Antibody variants against the Aspergillus RBP protein

The target is the RBP protein from Aspergillus, possibly a single domain of it: MAAAAAAMTPPPPTEILHLDTATGYRWILSEAERAHIASLLKTETDAITIRGNIMTQERRVCTHCGKHSGLDDLVHNALALGIHSDDFMLDVLQHGPKNTSPPHNLLCSNCGEQHEGTFMWIPALPW

The starting design is an antibody Fv: VH: QVQLVQSGAEVKKPGASVKVSCKASGYTFTDFVINWMRQAPGQGLEWMGWIVTPINYPTYADKFQGRVTFTLDTSISTAYMELSRLRSDDTAVYYCARNGSYEHFYIIQYWGQGTLVTVSS VL: DVVMTQSPLSLPVTLGQPASISCRSSQSLLDLDGKNLLHWYLQKPGQSPQLLIYLGLNRESGVPDRFSGSGSGTDFTLKISRVEAEDVGVYYCMQNDELPLTFGQGTKLEIK

Predicted complex (target, then binder):
Amino acid sequence: MAAAAAAMTPPPPTEILHLDTATGYRWILSEAERAHIASLLKTETDAITIRGNIMTQERRVCTHCGKHSGLDDLVHNALALGIHSDDFMLDVLQHGPKNTSPPHNLLCSNCGEQHEGTFMWIPALPW
Amino acid sequence: QVQLVQSGAEVKKPGASVKVSCKASGYTFTDFVINWMRQAPGQGLEWMGWIVTPINYPTYADKFQGRVTFTLDTSISTAYMELSRLRSDDTAVYYCARNGSYEHFYIIQYWGQGTLVTVSS
Amino acid sequence: DVVMTQSPLSLPVTLGQPASISCRSSQSLLDLDGKNLLHWYLQKPGQSPQLLIYLGLNRESGVPDRFSGSGSGTDFTLKISRVEAEDVGVYYCMQNDELPLTFGQGTKLEIK
């Protein structure tokens, strides 16, 4: 039931960026992600203005609940660690990160299951 | 242990180019960025830029934009910095450096031994 | 560019005495998490720089407790409570709040 419902949810948009010997993936911010992030940060959806962010890995589908990985998972995980203020996260979601994130695991914000792979958030730069 | 080993000293004439290598060991090369700095004799440190290793994407300080190129060979865990149209005031020790882990990730922590580049006529 | 200004630029000290180095930035380095994006390095003679203090006040692993950092915003201080011969070298502050990353001019600490 849950897996079938998740399979019918359209994947959020991803833009593939080709550069020399490597590939980057811009996770384009969907309306669902924007709404979830706004809820997490207790703010309005129009305060979240970035187009998306560049990741070193393409989006995944959660193997447990079928949720597509998104910027909302990144925000959820960062807040759960308790090392960033809401203001800090909102600034990143308006202006992009200043630096590349650490390589890290990404937990599904719906069920807590770990997404496959290692994830890095990269400054939003022209490609 | 994390180690960055750079290529040997170089002597160049004005107008030439130099390419400095930085071979990394003791960690997963594509998990970190490589910074490049330089230090003119008797002078301070100057950041030249960094390269994001998993996607081979450089960022250059404006001062060096157009003259510097950062490249990688990930198969041998090596970063390169090439500086073109050399001038006498490019004489410096050039350093590669890696950021830290975890809470040190945004901090330059591990430095290569440096490569002296001398530009003289 | 964020300008980092150190003083003094030359610091002769007697062994066993305290030393203090100032670093001022042209803009606040305090981020929205309350962290100061200011770090201290020591370059001993003939060596590469090494990290001493990160985020204004935290000692890097292996750094003796006679080194301490303080300050916030635009004004920062590195203190050495009792200078030892191994402390000779050039001290740099560095900011990573904005690109380009920028260093102070350096403070050369020497034993008189």

Residues marked VH or VL belong to the antibody's heavy or light variable domain, and all others belong to the target. Numbering runs sequentially along each chain and follows no antibody convention. All structures and outcomes here are computed predictions rather than measurements, and real binding may differ.

The site consists largely of loops. In the starting design, CDR-H3 lies along the target loop from Asn99 to Pro103, while CDR-L3 meets the adjacent Lys98. CDR-H2 covers a mostly hydrophobic patch that includes Leu19, Ala22, Ile122 and Leu125. CDR-L1 sits against His84, Ser85 and the helix carrying Asp87, Phe88 and Asp91. Each trial is made from and compared with the parent, the best design up to that point, which is initially the starting design.

Trial 1 puts leucine in place of VL Asp33, in CDR-L1, and predicted binding is reduced. In the parent, the aspartate hydrogen bonds to His84 and to both the side chain and backbone of Ser85, while resting against His84 and Phe88. Leucine is similar in size, but its side chain cannot accept hydrogen bonds, which probably explains the loss. The variant has no reliable placement on the target, so the leucine's own contacts are unknown.

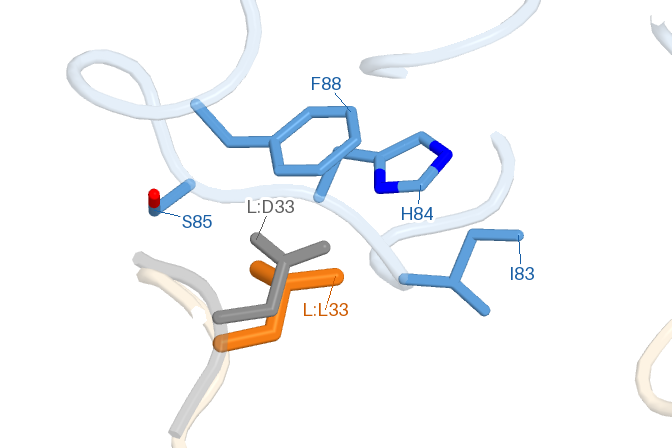
Leucine in place of VL Asp33, overlaid on the parent's pose near Ile83, His84, Ser85 and Phe88, with the old side chain gray, the new one orange and target residues blue. These views use one predicted model apiece and draw its polar contacts as dashes; only those that persist from model to model count as bonds in the text.

Trial 2 combines arginine in place of VH Phe105, in CDR-H3, with glycine in place of VL Leu32, in CDR-L1. The pair is disfavored by the calculation. The parent's phenylalanine lies along Thr100, Ser101, Pro102 and Pro103. Its leucine touches Asp87, Phe88 and Asp91 and makes a backbone hydrogen bond to Ser85. Arginine trades an aromatic ring for a flexible, charged chain, and glycine removes the side chain that meets the helix. Either could be responsible, and the variant's pose is too uncertain to show new contacts.

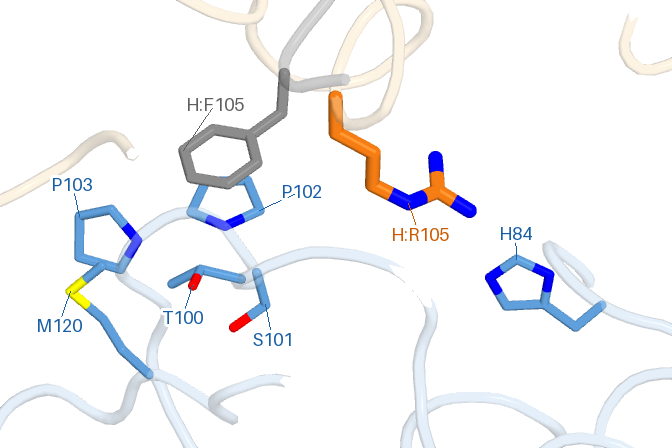
Arginine in place of VH Phe105, shown with His84, Thr100 to Pro103 and Met120.

Trial 3 puts aspartate in place of VH Tyr57, in CDR-H2, and the modelled interface deteriorates. The tyrosine rests on Leu19, Leu125 and Trp127. No dependable pose emerges for the variant, but a short carboxylate would probably cover these nonpolar side chains poorly and be costly to withdraw from water.

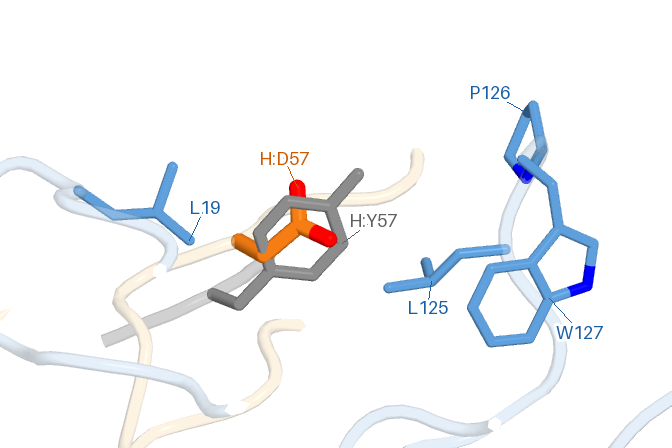
Aspartate in place of VH Tyr57, shown with Leu19, Leu125, Pro126 and Trp127.

Trial 4 has tryptophan in place of VH Tyr106, in CDR-H3, and alanine in place of VL Leu32. It underperforms the parent in silico. The tyrosine lies against Asn99, Thr100 and Ser101, where a larger ring may fit badly, and alanine may be too short to cover the helix as leucine does. The new contacts are unresolved, and the effects of the two changes cannot be separated.

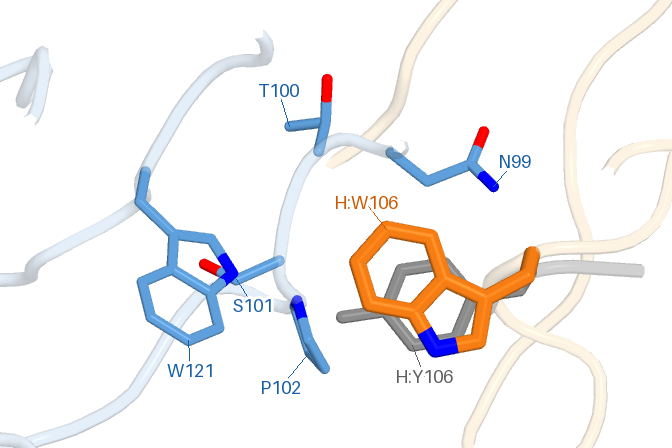
Tryptophan in place of VH Tyr106, shown with Asn99 to Pro102 and Trp121.

Trial 5 puts phenylalanine in place of VH Ile55, in CDR-H2, a change computed to be unfavorable. The isoleucine fits against Ala22 and Ile122. Both side chains are hydrophobic, so shape is the likelier problem: a rigid ring may not settle where a compact, branched chain does. There is no trustworthy pose to confirm this.

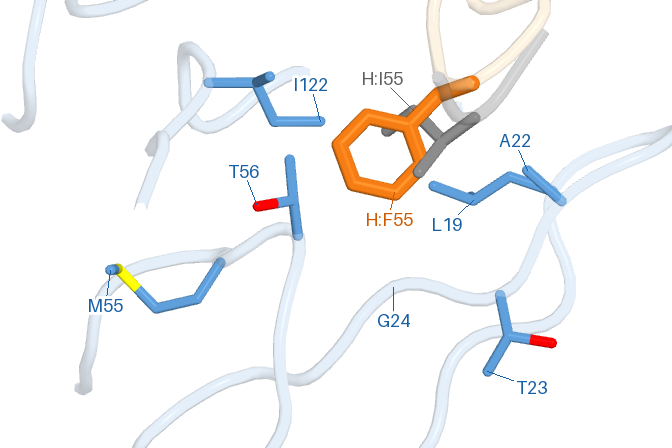
Phenylalanine in place of VH Ile55, among residues including Leu19, Ala22, Thr56 and Ile122.

Trial 6 puts arginine in place of VH Tyr57, and predicted binding is reduced. Where the arginine would sit is unclear, although it should be long enough to reach the tyrosine's partners, Leu19, Leu125 and Trp127. Together with trial 3, the result suggests that this patch prefers an uncharged ring to a charge of either sign.

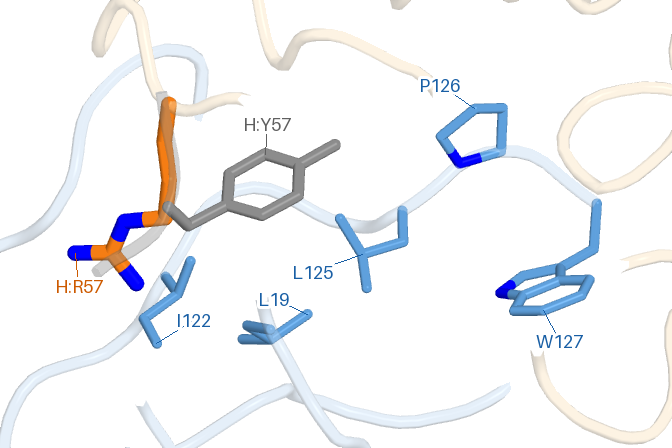
Arginine in place of VH Tyr57, shown with Leu19, Ile122 and Leu125 to Trp127.

Trial 7 pairs phenylalanine in place of VL Asp31 with tyrosine in place of VL Leu32, and the modelled interface deteriorates. The aspartate has no lasting contact with the target, whereas the leucine meets the helix around Phe88. Adjacent rings might crowd that surface or reshape CDR-L1, but the variant cannot be placed with confidence. Every replacement of VL Leu32 so far has come with a second change, so the case for leucine is only suggestive.

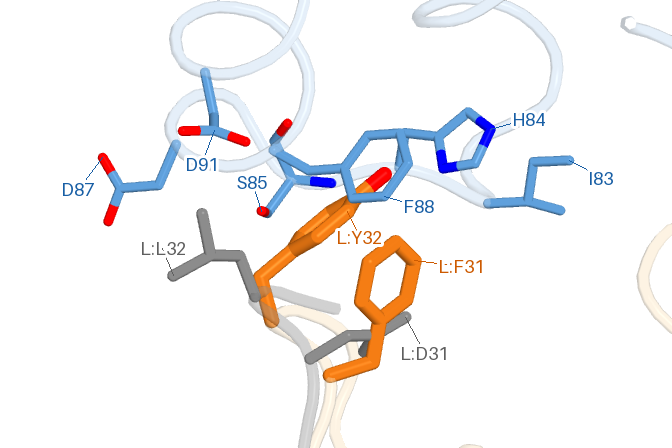
Phenylalanine in place of VL Asp31 and tyrosine in place of VL Leu32, overlaid on the parent's pose near His84, Ser85, Asp87, Phe88 and Asp91.

Trial 8 puts tryptophan in place of VH Phe105, and predicted binding is improved. Tryptophan keeps the contacts with Ser101, Pro102 and Pro103 and extends to Met120. It also hydrogen bonds to the Thr100 side chain and to the backbone of Thr100 and Ser101. Elsewhere, VH Ile55 gains contact with Thr56. The indole offers a broader face and an NH donor, which plausibly suits a loop that mixes prolines with small polar residues. This variant becomes the parent.

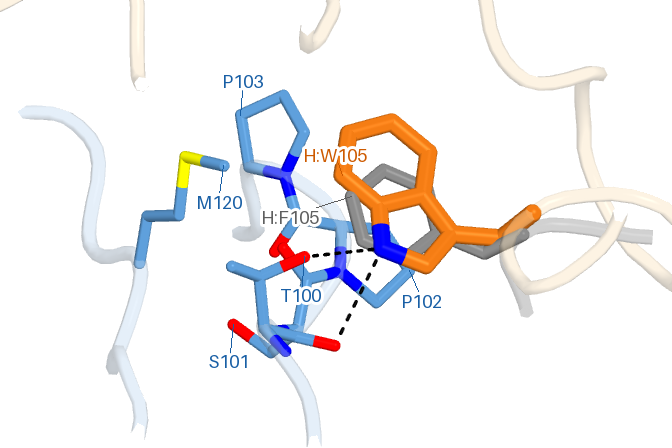
Tryptophan in place of VH Phe105, shown with Thr100 to Pro103 and Met120.

Trial 9 puts leucine in place of VH Trp105 and is strongly disfavored by the calculation. The leucine's position is uncertain, but its side chain can make no hydrogen bond to Thr100 or Ser101 and offers less surface to the prolines and Met120. Hydrophobic character alone appears insufficient here.

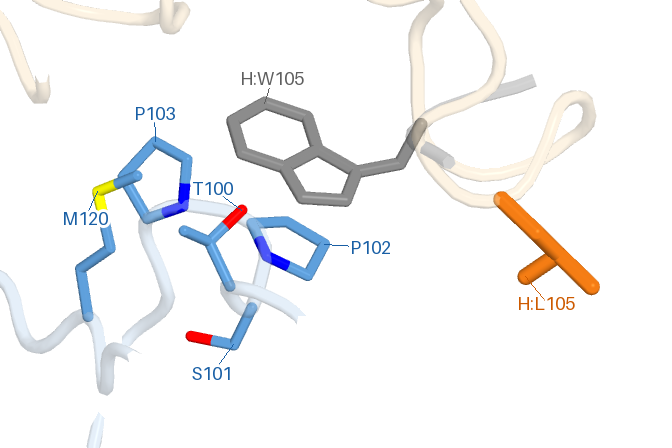
Leucine in place of VH Trp105, overlaid on the parent's pose near Thr100 to Pro103 and Met120.

Trial 10 puts tyrosine in place of VH Ile55, and predicted binding is greatly reduced. In this parent the isoleucine leans on Thr56, while the variant yields no reliable arrangement. Phenylalanine also loses ground at this position, so the simplest inference is that there is too little room for an aromatic ring.

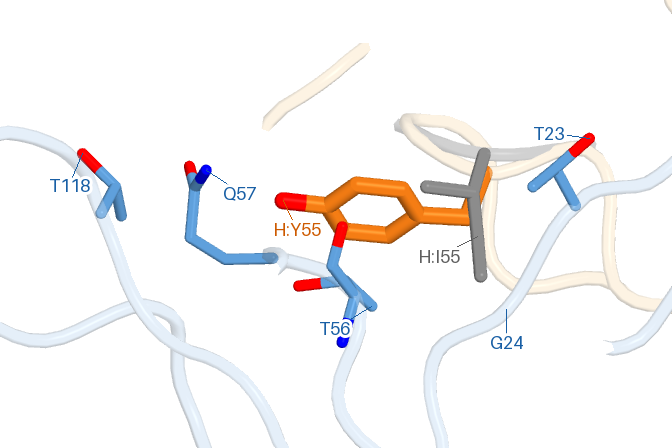
Tyrosine in place of VH Ile55, overlaid on the parent's pose near Thr23, Gly24, Thr56, Gln57 and Thr118.

Trial 11 combines tryptophan in place of VH Asp31, in CDR-H1, with histidine in place of VH Tyr106. The modelled interface deteriorates sharply. The aspartate only grazes Pro103, while the tyrosine touches Asn99 and hydrogen bonds to the Thr100 backbone. Added bulk near Pro103 or loss of the tyrosine's contacts could contribute, but with no credible pose, the contacts do not explain so large a drop.

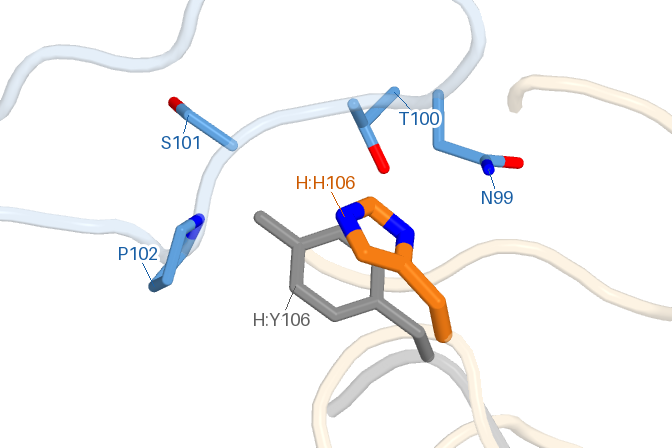
Histidine in place of VH Tyr106, shown with Asn99 to Pro102.

Trial 12 puts tyrosine in place of VL Leu101, in CDR-L3, a change computed to be favorable. The leucine makes no consistent target contact, whereas the tyrosine hydrogen bonds to Asn99. Its longer reach and hydroxyl group probably let an idle position engage this polar residue. Other contacts shift too. VH Ile55 gains Thr23, VH Tyr57 exchanges Leu125 for Ile54, and the salt bridge to Lys98 passes from VL Asp97 to VL Glu98, so the new hydrogen bond may be only part of the benefit. The change is carried forward alongside VH Trp105.

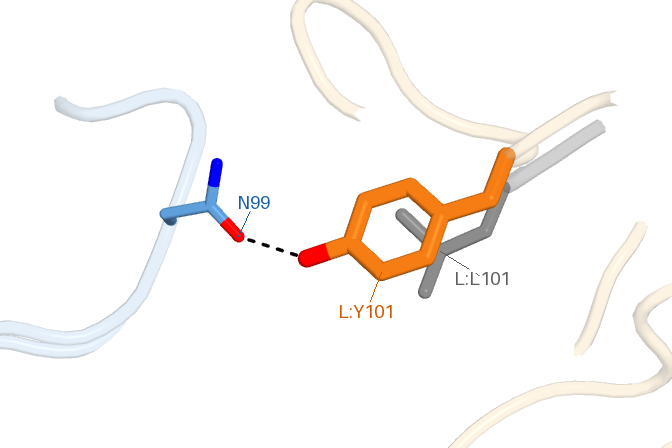
Tyrosine in place of VL Leu101, shown with Asn99.

Trial 13 has glycine in place of VH Asn56, in CDR-H2, and glutamine in place of VH Tyr106. It outperforms the parent in silico. The asparagine hydrogen bonds to Thr21, which the glycine merely brushes, and glutamine rests against Asn99 as tyrosine does. VL Asp97 regains its salt bridge to Lys98, while VH Trp50 loses contact with Thr100. The local contacts do not account for the gain. Glycine may ease the backbone of CDR-H2, or the smaller glutamine may let nearby residues settle, but neither change can be credited alone. Both enter the parent.

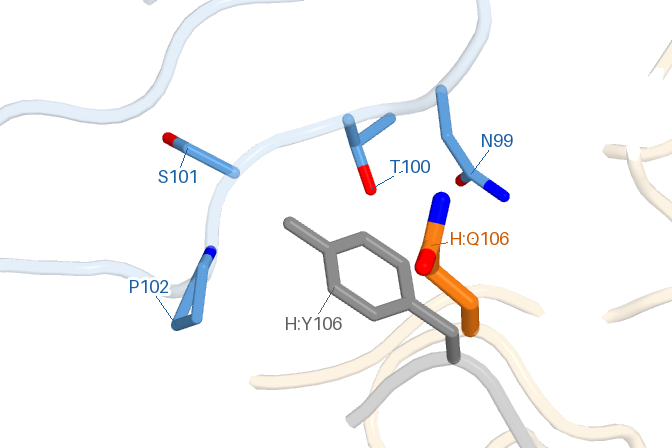
Glutamine in place of VH Tyr106, shown with Asn99 to Pro102.

Trial 14 puts glutamate in place of VL Asp97, and predicted binding is essentially unchanged. Either acid forms a salt bridge with Lys98, whose flexible side chain can presumably accommodate the difference in length. The parent keeps aspartate.

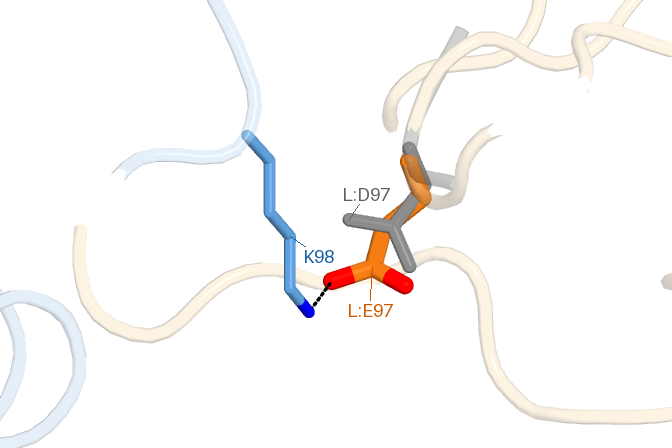
Glutamate in place of VL Asp97, shown with Lys98.

Trial 15 puts glycine in place of VH Gln106, a change computed to be roughly neutral. The glutamine's contact with Asn99 disappears, and glycine makes no persistent contact of its own. VH Trp50 regains Thr100, and VH Ile55 loses Leu19. The glutamine side chain therefore seems to contribute little, or its loss is offset by these shifts. The parent keeps glutamine.

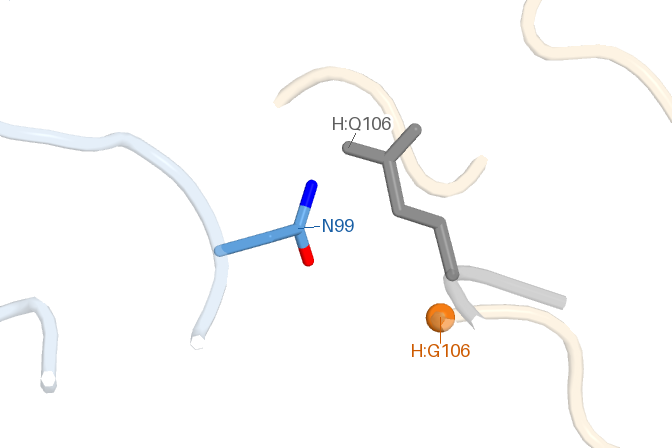
Glycine in place of VH Gln106, shown with Asn99.

The best design overall is the variant from trial 13: VH: QVQLVQSGAEVKKPGASVKVSCKASGYTFTDFVINWMRQAPGQGLEWMGWIVTPIGYPTYADKFQGRVTFTLDTSISTAYMELSRLRSDDTAVYYCARNGSYEHWQIIQYWGQGTLVTVSS VL: DVVMTQSPLSLPVTLGQPASISCRSSQSLLDLDGKNLLHWYLQKPGQSPQLLIYLGLNRESGVPDRFSGSGSGTDFTLKISRVEAEDVGVYYCMQNDELPYTFGQGTKLEIK

It differs from the start by VH Gly56, VH Trp105, VH Gln106 and VL Tyr101. Its predicted binding is greatly improved over the starting design, and its interface is modelled with confidence.

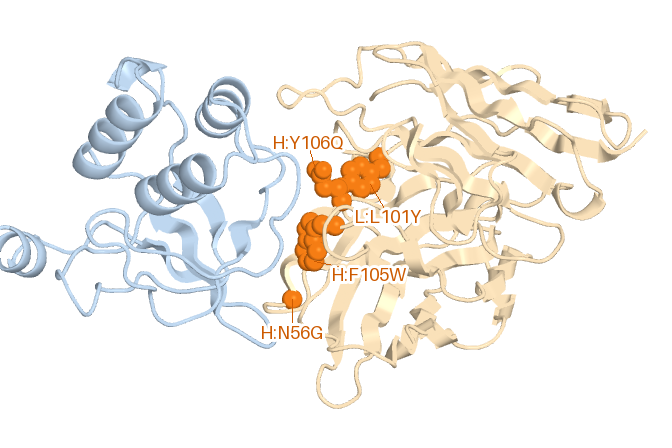
The whole final complex, with the target pale blue, the antibody pale orange and the side chains that differ from the start as orange spheres.

Along the target loop from Lys98 to Pro103, the predictions favor aromatic residues that can also hydrogen bond: tryptophan at VH 105, against Thr100, the prolines and Met120, and tyrosine at VL 101, reaching Asn99. VH Trp50 also meets Asn99, though it is untested. Acids at VL 97 and VL 98 pair with Lys98, and aspartate and glutamate serve about equally at VL 97. Glycine at VH 56 and glutamine at VH 106 are favored as a pair, although in that setting VH 106 does about as well without a side chain.

On the hydrophobic patch around Leu19 and Ile122, the predictions favor a compact isoleucine at VH 55 and a tyrosine at VH 57. At His84 and Ser85 they favor a hydrogen-bonding aspartate at VL 33 and, less certainly, leucine at VL 32 against the neighboring helix. They argue against aromatic rings at VH 55, either charge at VH 57, and leucine at VH 105 or VL 33, where the preferred residues combine close packing with hydrogen bonds.